Biochemist: The target is a PadR family transcriptional regulator from Bacteroidota.

Target sequence: MKAEKNSIQLRKGVIEMCVLHLTLDDPKYTGDLLRELKDASLLVVEGTLYPLLNRLKDDELLEYYWEESASGPPRKYYRCTGEGEQYLEKLKSNWMELVASVNGILKQNIVKQ

Starting minibinder: SAARRRRIKAIVARLVRREFRRRGIKAPQAAEEVDQILYIAENRGNFTLDPEAFKTEEGRELYQLAKDENERLLQ

Predicted starting complex, target first:
């Protein structure tokens, strides 16, 4: 139970980085993002994703455009901005440093092998 | 006329914003659907979708409200 809550918190901390990366080259509709995150075992529900997208847009790390649909509601397609790309590079660097630090500890031999 | 169509779009969009606020809609999915409805009202200007194209009850209701008002104003 407690380990499950901690896992959720860890995943939330990296979802922002993943969204910026996924939208770097190709604009993505919300459904595309949900599917790609799920495929990577980072399941995110719409109630969590929409506020994240709005925050990233408000911070000018994402931009969006509307795409018309003949048969349905219009869709917002999100794309990582130049500022978003610069921020993403910092996030990736910090993530790699964190992973190296944590793995260094986790690989240490404990008194009993 | 173009001026009349612009006025109708503004009236319908204002109605949707007022109802969004009055109903106290906070759920992110419903708020996103309101954004889609506002886009339709302000840019597309026609309401040819089946309300069931929206997933939330709030979205379906507000879409129908906007559609009905748009048709009334076009009379």
């Amino acid at each position: 139970m407690k380990a499950e809550k901690n896992s959720i918190q860890l995943r939330k901390g990296v979802i922002e980085m993943c969204v910026l990366h996924l939208t770097l080259d190709d604009p993505k509709y919300t459904g595309d993002l949900l599917r790609e995150l799920k495929d990577a075992s980072l399941l995110v529900v719409e109630g969590t994703l929409y506020p994240l997208l709005n925050r990233l847009k408000d911070d000018e790390l994402l931009e969006y455009y509307w795409e018309e649909s003949a048969s349905g509601p219009p869709r917002k397609y999100y794309r990582c901005t130049g500022e978003g790309e610069q921020y993403l590079e910092k996030l990736k660097s910090n993530w790699m440093e964190l992973v190296a630090s944590v793995n260094g500890i986790l690989k240490q031999n404990i008194v009993k092998q | 006329s173009a001026a009349r169509r612009r006025r109708i779009k503004a009236i319908v969009a204002r109605l949707v914003r007022r109802e969004f606020r009055r109903r106290g809609i906070k759920a992110p999915q419903a708020a996103e659907e309101v954004d889609q409805i506002l886009y339709i009202a302000e840019n597309r200007g026609n309401f040819t979708l089946d309300p069931e194209a929206f997933k939330t009850e709030e979205g379906r209701e507000l879409y129908q409200l906007a559609k009905d008002e748009n048709e009334r104003l076009l009379q």

Structural biologist: All the structures and outcomes here are computed predictions, with no binding measured.

Biochemist: Should I prioritize a binder with Gln29 to Asn and Asp35 to Met?

Structural biologist: No, predicted binding falls sharply. On the binder's second helix, Gln29 hydrogen-bonds to target Glu46 and touches Tyr50, while Asp35 meets target Trp66 and forms a salt bridge with Lys76. The changed binder cannot be placed reliably. Losing that charge pair may matter, but the two changes cannot be separated.

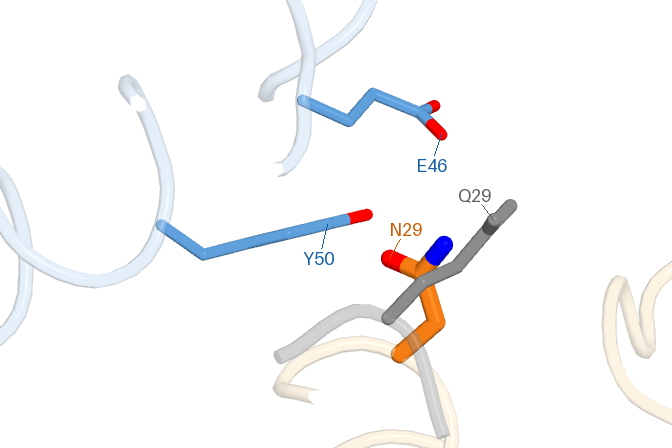
Gln29 to Asn on the earlier pose near Glu46 and Tyr50, with the old side chain gray, the new orange and target residues blue. Throughout, dashed lines are the polar contacts of just the one model drawn; some don't hold up in repeat predictions, and the text doesn't count them.

Biochemist: What would you expect from Ala31 to Val?

Structural biologist: Expect roughly unchanged binding. Neither side chain makes steady contact with the target, so the added bulk seems to go unused.

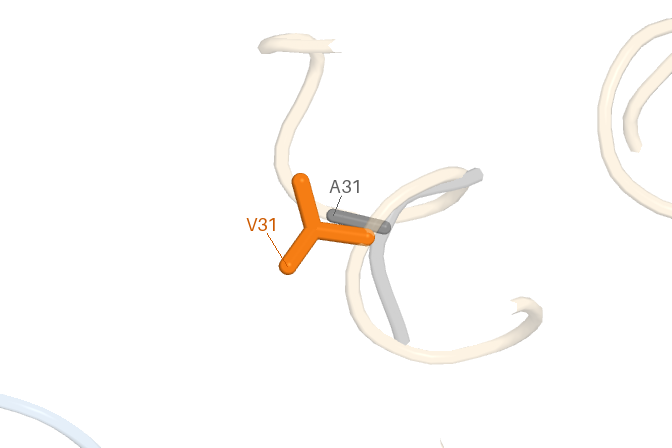
Ala31 to Val, with no target residue close enough to draw.

Biochemist: Is Asp68 to Asn expected to increase affinity?

Structural biologist: No real difference is expected. This position on the binder's third helix has no lasting contact with the target, charged or neutral.

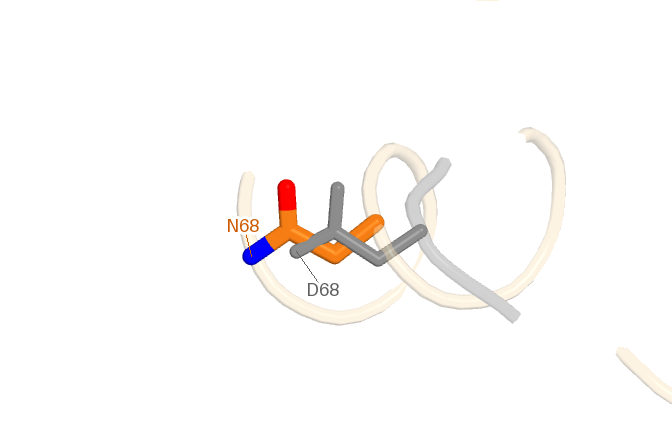
Asp68 to Asn, with no target residue nearby.

Biochemist: Good or bad for binding: Phe54 to Glu?

Structural biologist: Very bad, by prediction. Phe54, in a binder loop, rests against target Pro73, and with glutamate no dependable complex emerges. Aromatic rings stack well against proline, and a carboxylate is probably a poor substitute.

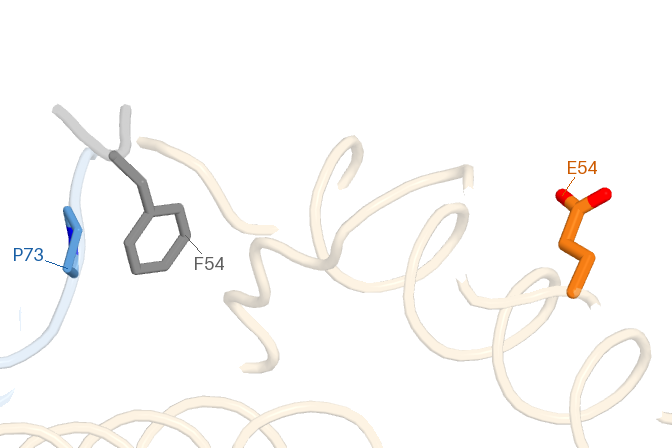
Phe54 to Glu on the earlier pose, beside target Pro73.

Biochemist: What happens when the binder carries Asp35 to Leu and Arg44 to Pro?

Structural biologist: Predicted binding deteriorates greatly, and the pose becomes uncertain. The changes remove the charges that pair with target Lys76 and Glu68, respectively, and proline may also distort the second helix. Either change could be responsible.

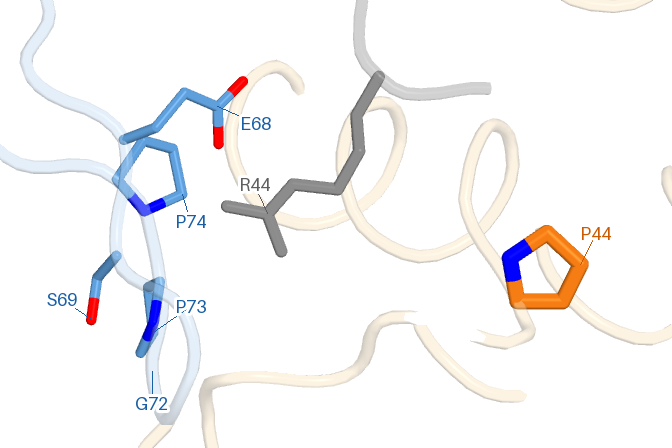
Arg44 to Pro on the earlier pose, near target Glu68, Pro73 and Pro74.

Biochemist: Does Arg44 to Gln weaken or strengthen the association?

Structural biologist: It strengthens it in the prediction, making this the best design so far. Arginine's salt bridge with target Glu68 gives way to simple packing against that residue. The contacts alone don't explain the gain, though a shorter, neutral side chain may fit this target loop better.

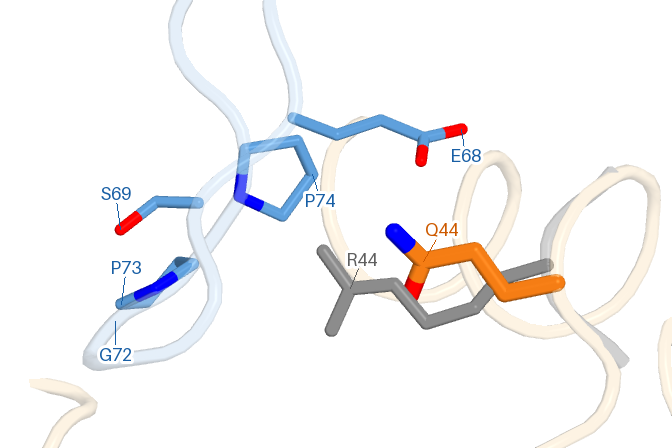
Arg44 to Gln, near target Glu68, Pro73 and Pro74.

Biochemist: With Gln44 kept, should I prioritize Pro28 to Ala plus Glu32 to Leu?

Structural biologist: Yes, predicted binding rises, and both join the best design so far. The pose shifts: Pro28 lies against target Gly47 and Pro51, whereas Ala28 meets Leu34. Leu32 gives up glutamate's salt bridge with target Lys76, keeps Tyr50 and adds Thr30. Binder Asp35 gains contact with target Tyr50 as binder Gln29 loses it, and binder Gln36 stops packing against target Pro74. Nonpolar packing may suit this helical part of the target, but neither change can be credited alone.

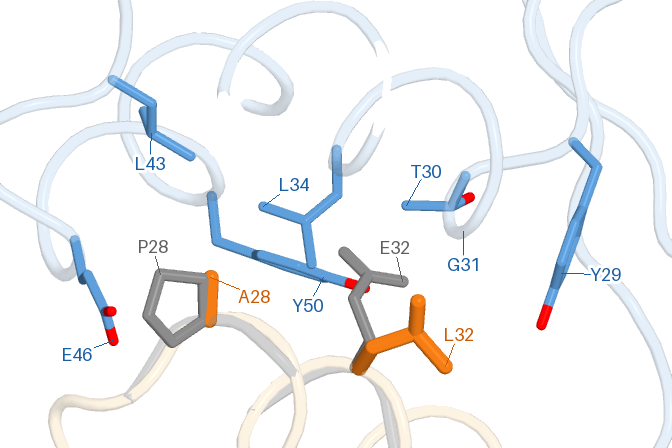
Pro28 to Ala and Glu32 to Leu, with the old binder laid onto the new pose, near target Thr30, Leu34 and Tyr50.

Biochemist: What would you expect from adding Ala53 to Ile?

Structural biologist: Expect about the same binding, so alanine stays. Either residue in this binder loop touches target Pro73. Isoleucine finds no new partner, and a hydrogen bond that binder Gln44 makes to target Glu68 in the best design so far disappears.

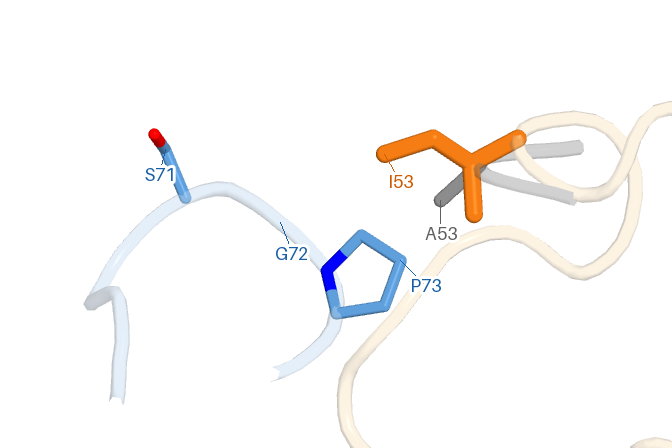
Ala53 to Ile, beside target Ser71, Gly72 and Pro73.

Biochemist: Is Gln36 to Met expected to increase affinity?

Structural biologist: No, a large decrease is expected. Gln36 sits against target Trp66 and Pro73 and hydrogen-bonds to the backbone of Pro74. Methionine is similar in size but lacks the amide, which may be why the binder finds no convincing placement.

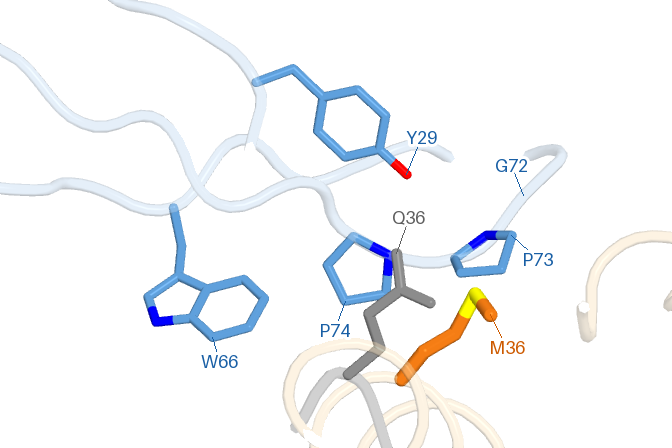
Gln36 to Met on the earlier pose, near target Trp66, Pro73 and Pro74.

Biochemist: Good or bad for binding: Gln44 to Lys?

Structural biologist: Bad, as modelled. Lysine still touches target Glu68, trading the hydrogen bond for a salt bridge, and binder Gln36 regains packing against target Pro74. Both lysine and arginine trail glutamine, perhaps because this charge pair doesn't repay the cost of shedding water and restraining a long side chain.

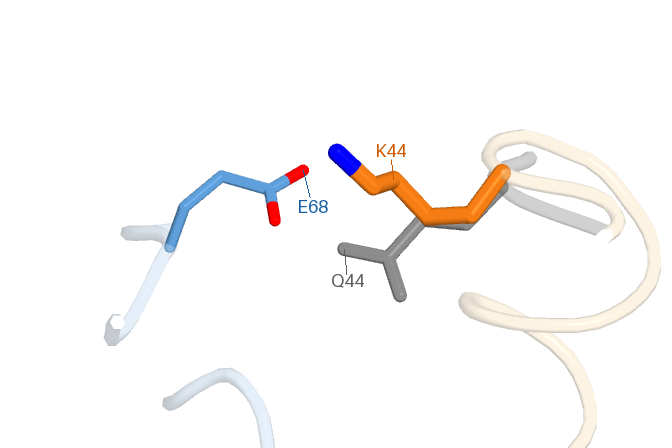
Gln44 to Lys, beside target Glu68.

Biochemist: What happens with Gln36 to Met and Leu49 to Phe together?

Structural biologist: Predicted binding drops steeply, leaving no trustworthy pose. Leu49, in a binder loop, normally lies against target Gly72 and Pro73. Met36 is already very damaging alone, so we learn only that phenylalanine doesn't rescue it.

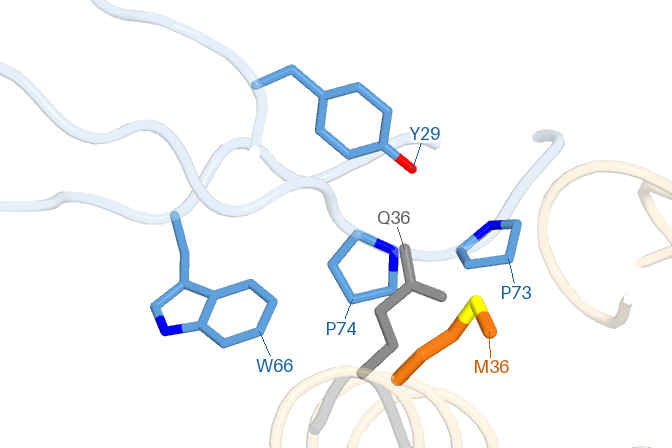
Gln36 to Met on the earlier pose, near target Tyr29, Trp66, Pro73 and Pro74.

Biochemist: Does Leu32 to Pro with Tyr39 to His weaken or strengthen the association?

Structural biologist: It is predicted to weaken it greatly. His39 keeps tyrosine's contacts with target Trp66, Glu68 and Pro74, including the hydrogen bond to Glu68. Pro32 keeps target Tyr50 but loses Thr30. Binder Ala28 and Gln44 lose their packing against target Leu34 and Glu68, though binder Gln36 regains it against Pro74. Proline disturbing the helix is plausible, but histidine may contribute too.

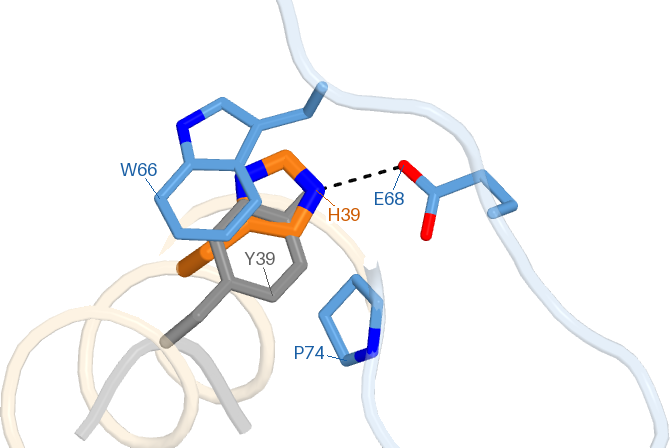
Tyr39 to His, beside target Trp66, Glu68 and Pro74.

Biochemist: Should I prioritize Gln36 to Ile with Ile40 to His?

Structural biologist: No, computed binding falls a long way, and the binder's position is unclear. Ile36 cannot make glutamine's hydrogen bond to the target backbone, and His40 puts a polar ring where isoleucine meets target Pro74. The result fits a need for Gln36, without isolating it.

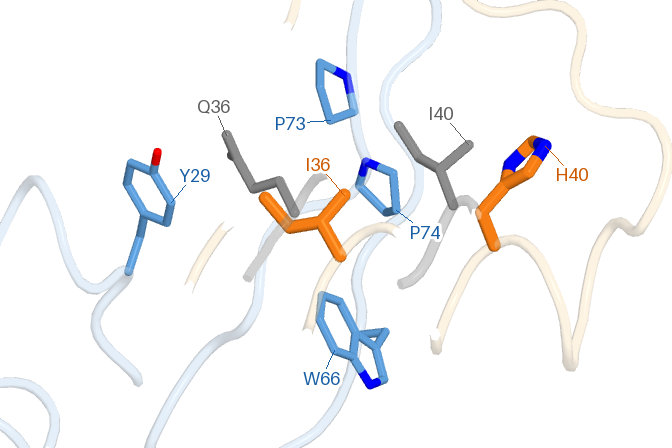
Gln36 to Ile and Ile40 to His, near target Trp66, Pro73 and Pro74.

Biochemist: What would you expect from Asp35 to Tyr?

Structural biologist: Expect much weaker binding, with no reliable complex. Asp35 sits against target Tyr50 and Trp66 while pairing with Lys76. Tyrosine removes the charge and may crowd those rings. The designs carrying methionine or leucine here also fare badly, which suggests the small acid matters.

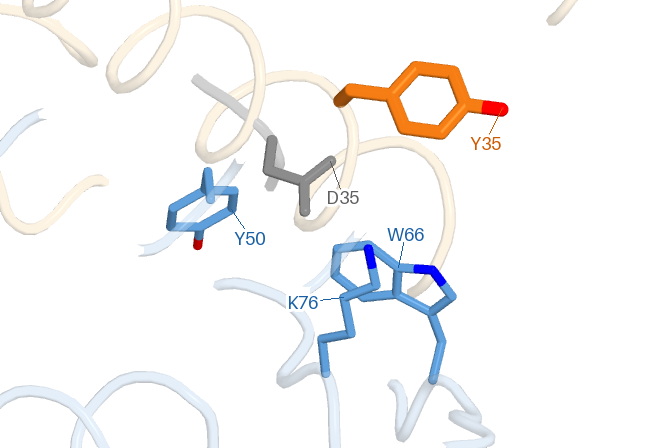
Asp35 to Tyr on the earlier pose, among target Tyr50, Trp66 and Lys76.

Biochemist: Is Ala27 to Lys expected to increase affinity?

Structural biologist: No, it is expected to stay level. Both residues in this binder loop only graze target Glu46, and lysine forms no salt bridge with it. Binder Gln36 regains packing against target Pro74, without evident benefit.

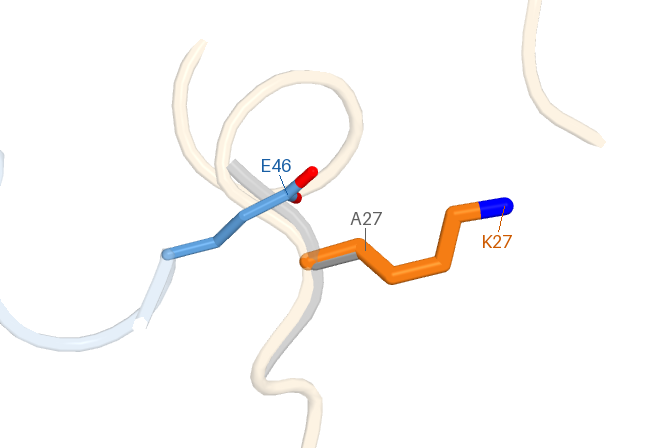
Ala27 to Lys, near target Glu46.

Biochemist: Good or bad for binding: Gln29 to Glu?

Structural biologist: Neither, by prediction. Gln29 only brushes target Leu34, whereas glutamate settles against it and forms a salt bridge with target Lys38. Binder Gln36 again picks up packing against target Pro74. The contacts don't explain the lack of gain, and glutamine stays.

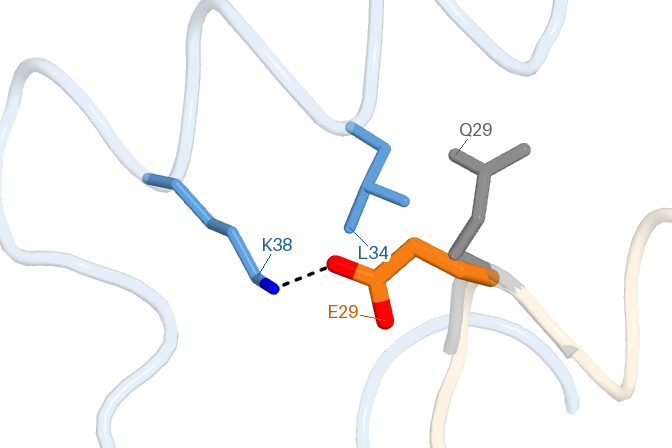
Gln29 to Glu, beside target Leu34 and Lys38.

Biochemist: What happens when the binder carries Ala31 to Arg?

Structural biologist: Predicted binding stays about level. In the shifted pose Ala31 already touches target Tyr50, and arginine keeps that contact without adding a partner.

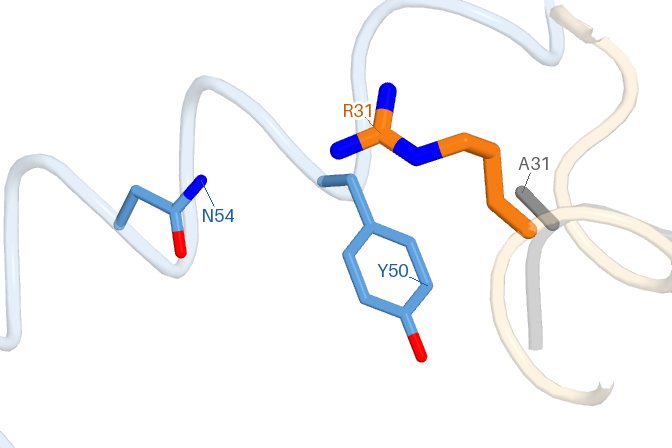
Ala31 to Arg, near target Tyr50 and Asn54.

Biochemist: Which design is best overall?

Structural biologist: The one combining Arg44 to Gln, Pro28 to Ala and Glu32 to Leu. It is predicted to bind far better than the start, with a confidently modelled interface.

Its sequence: SAARRRRIKAIVARLVRREFRRRGIKAAQAALEVDQILYIAENQGNFTLDPEAFKTEEGRELYQLAKDENERLLQ

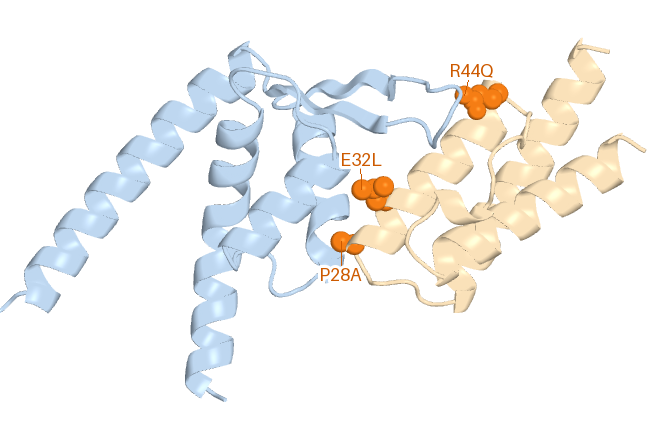
The final complex, with the target pale blue, the binder pale orange and side chains that differ from the start as orange spheres.

Biochemist: What does this target want from a binder?

Structural biologist: The predictions favor a helix laid across target Tyr50, Trp66 and Lys76, with a loop covering Pro73. Single changes best support three binder residues: the small acid Asp35 facing Lys76, the amide of Gln36 reaching the Pro74 backbone, and the aromatic Phe54 against Pro73. Beside target Glu68, they prefer neutral Gln44 to arginine or lysine.

They also favor nonpolar Ala28 and Leu32, as a pair, against target Leu34, Thr30 and Tyr50. Binder Tyr39, Ile40 and Leu49 add aromatic and aliphatic packing along the target loop, though none is changed alone. The substitutions at binder positions 27, 31, 53 and 68, and glutamate at 29, make little difference.

On these predictions, avoid hydrophobic replacements at binder positions 35 and 36, an acid at 54 and probably proline within the contact helix, and don't assume an added salt bridge will help.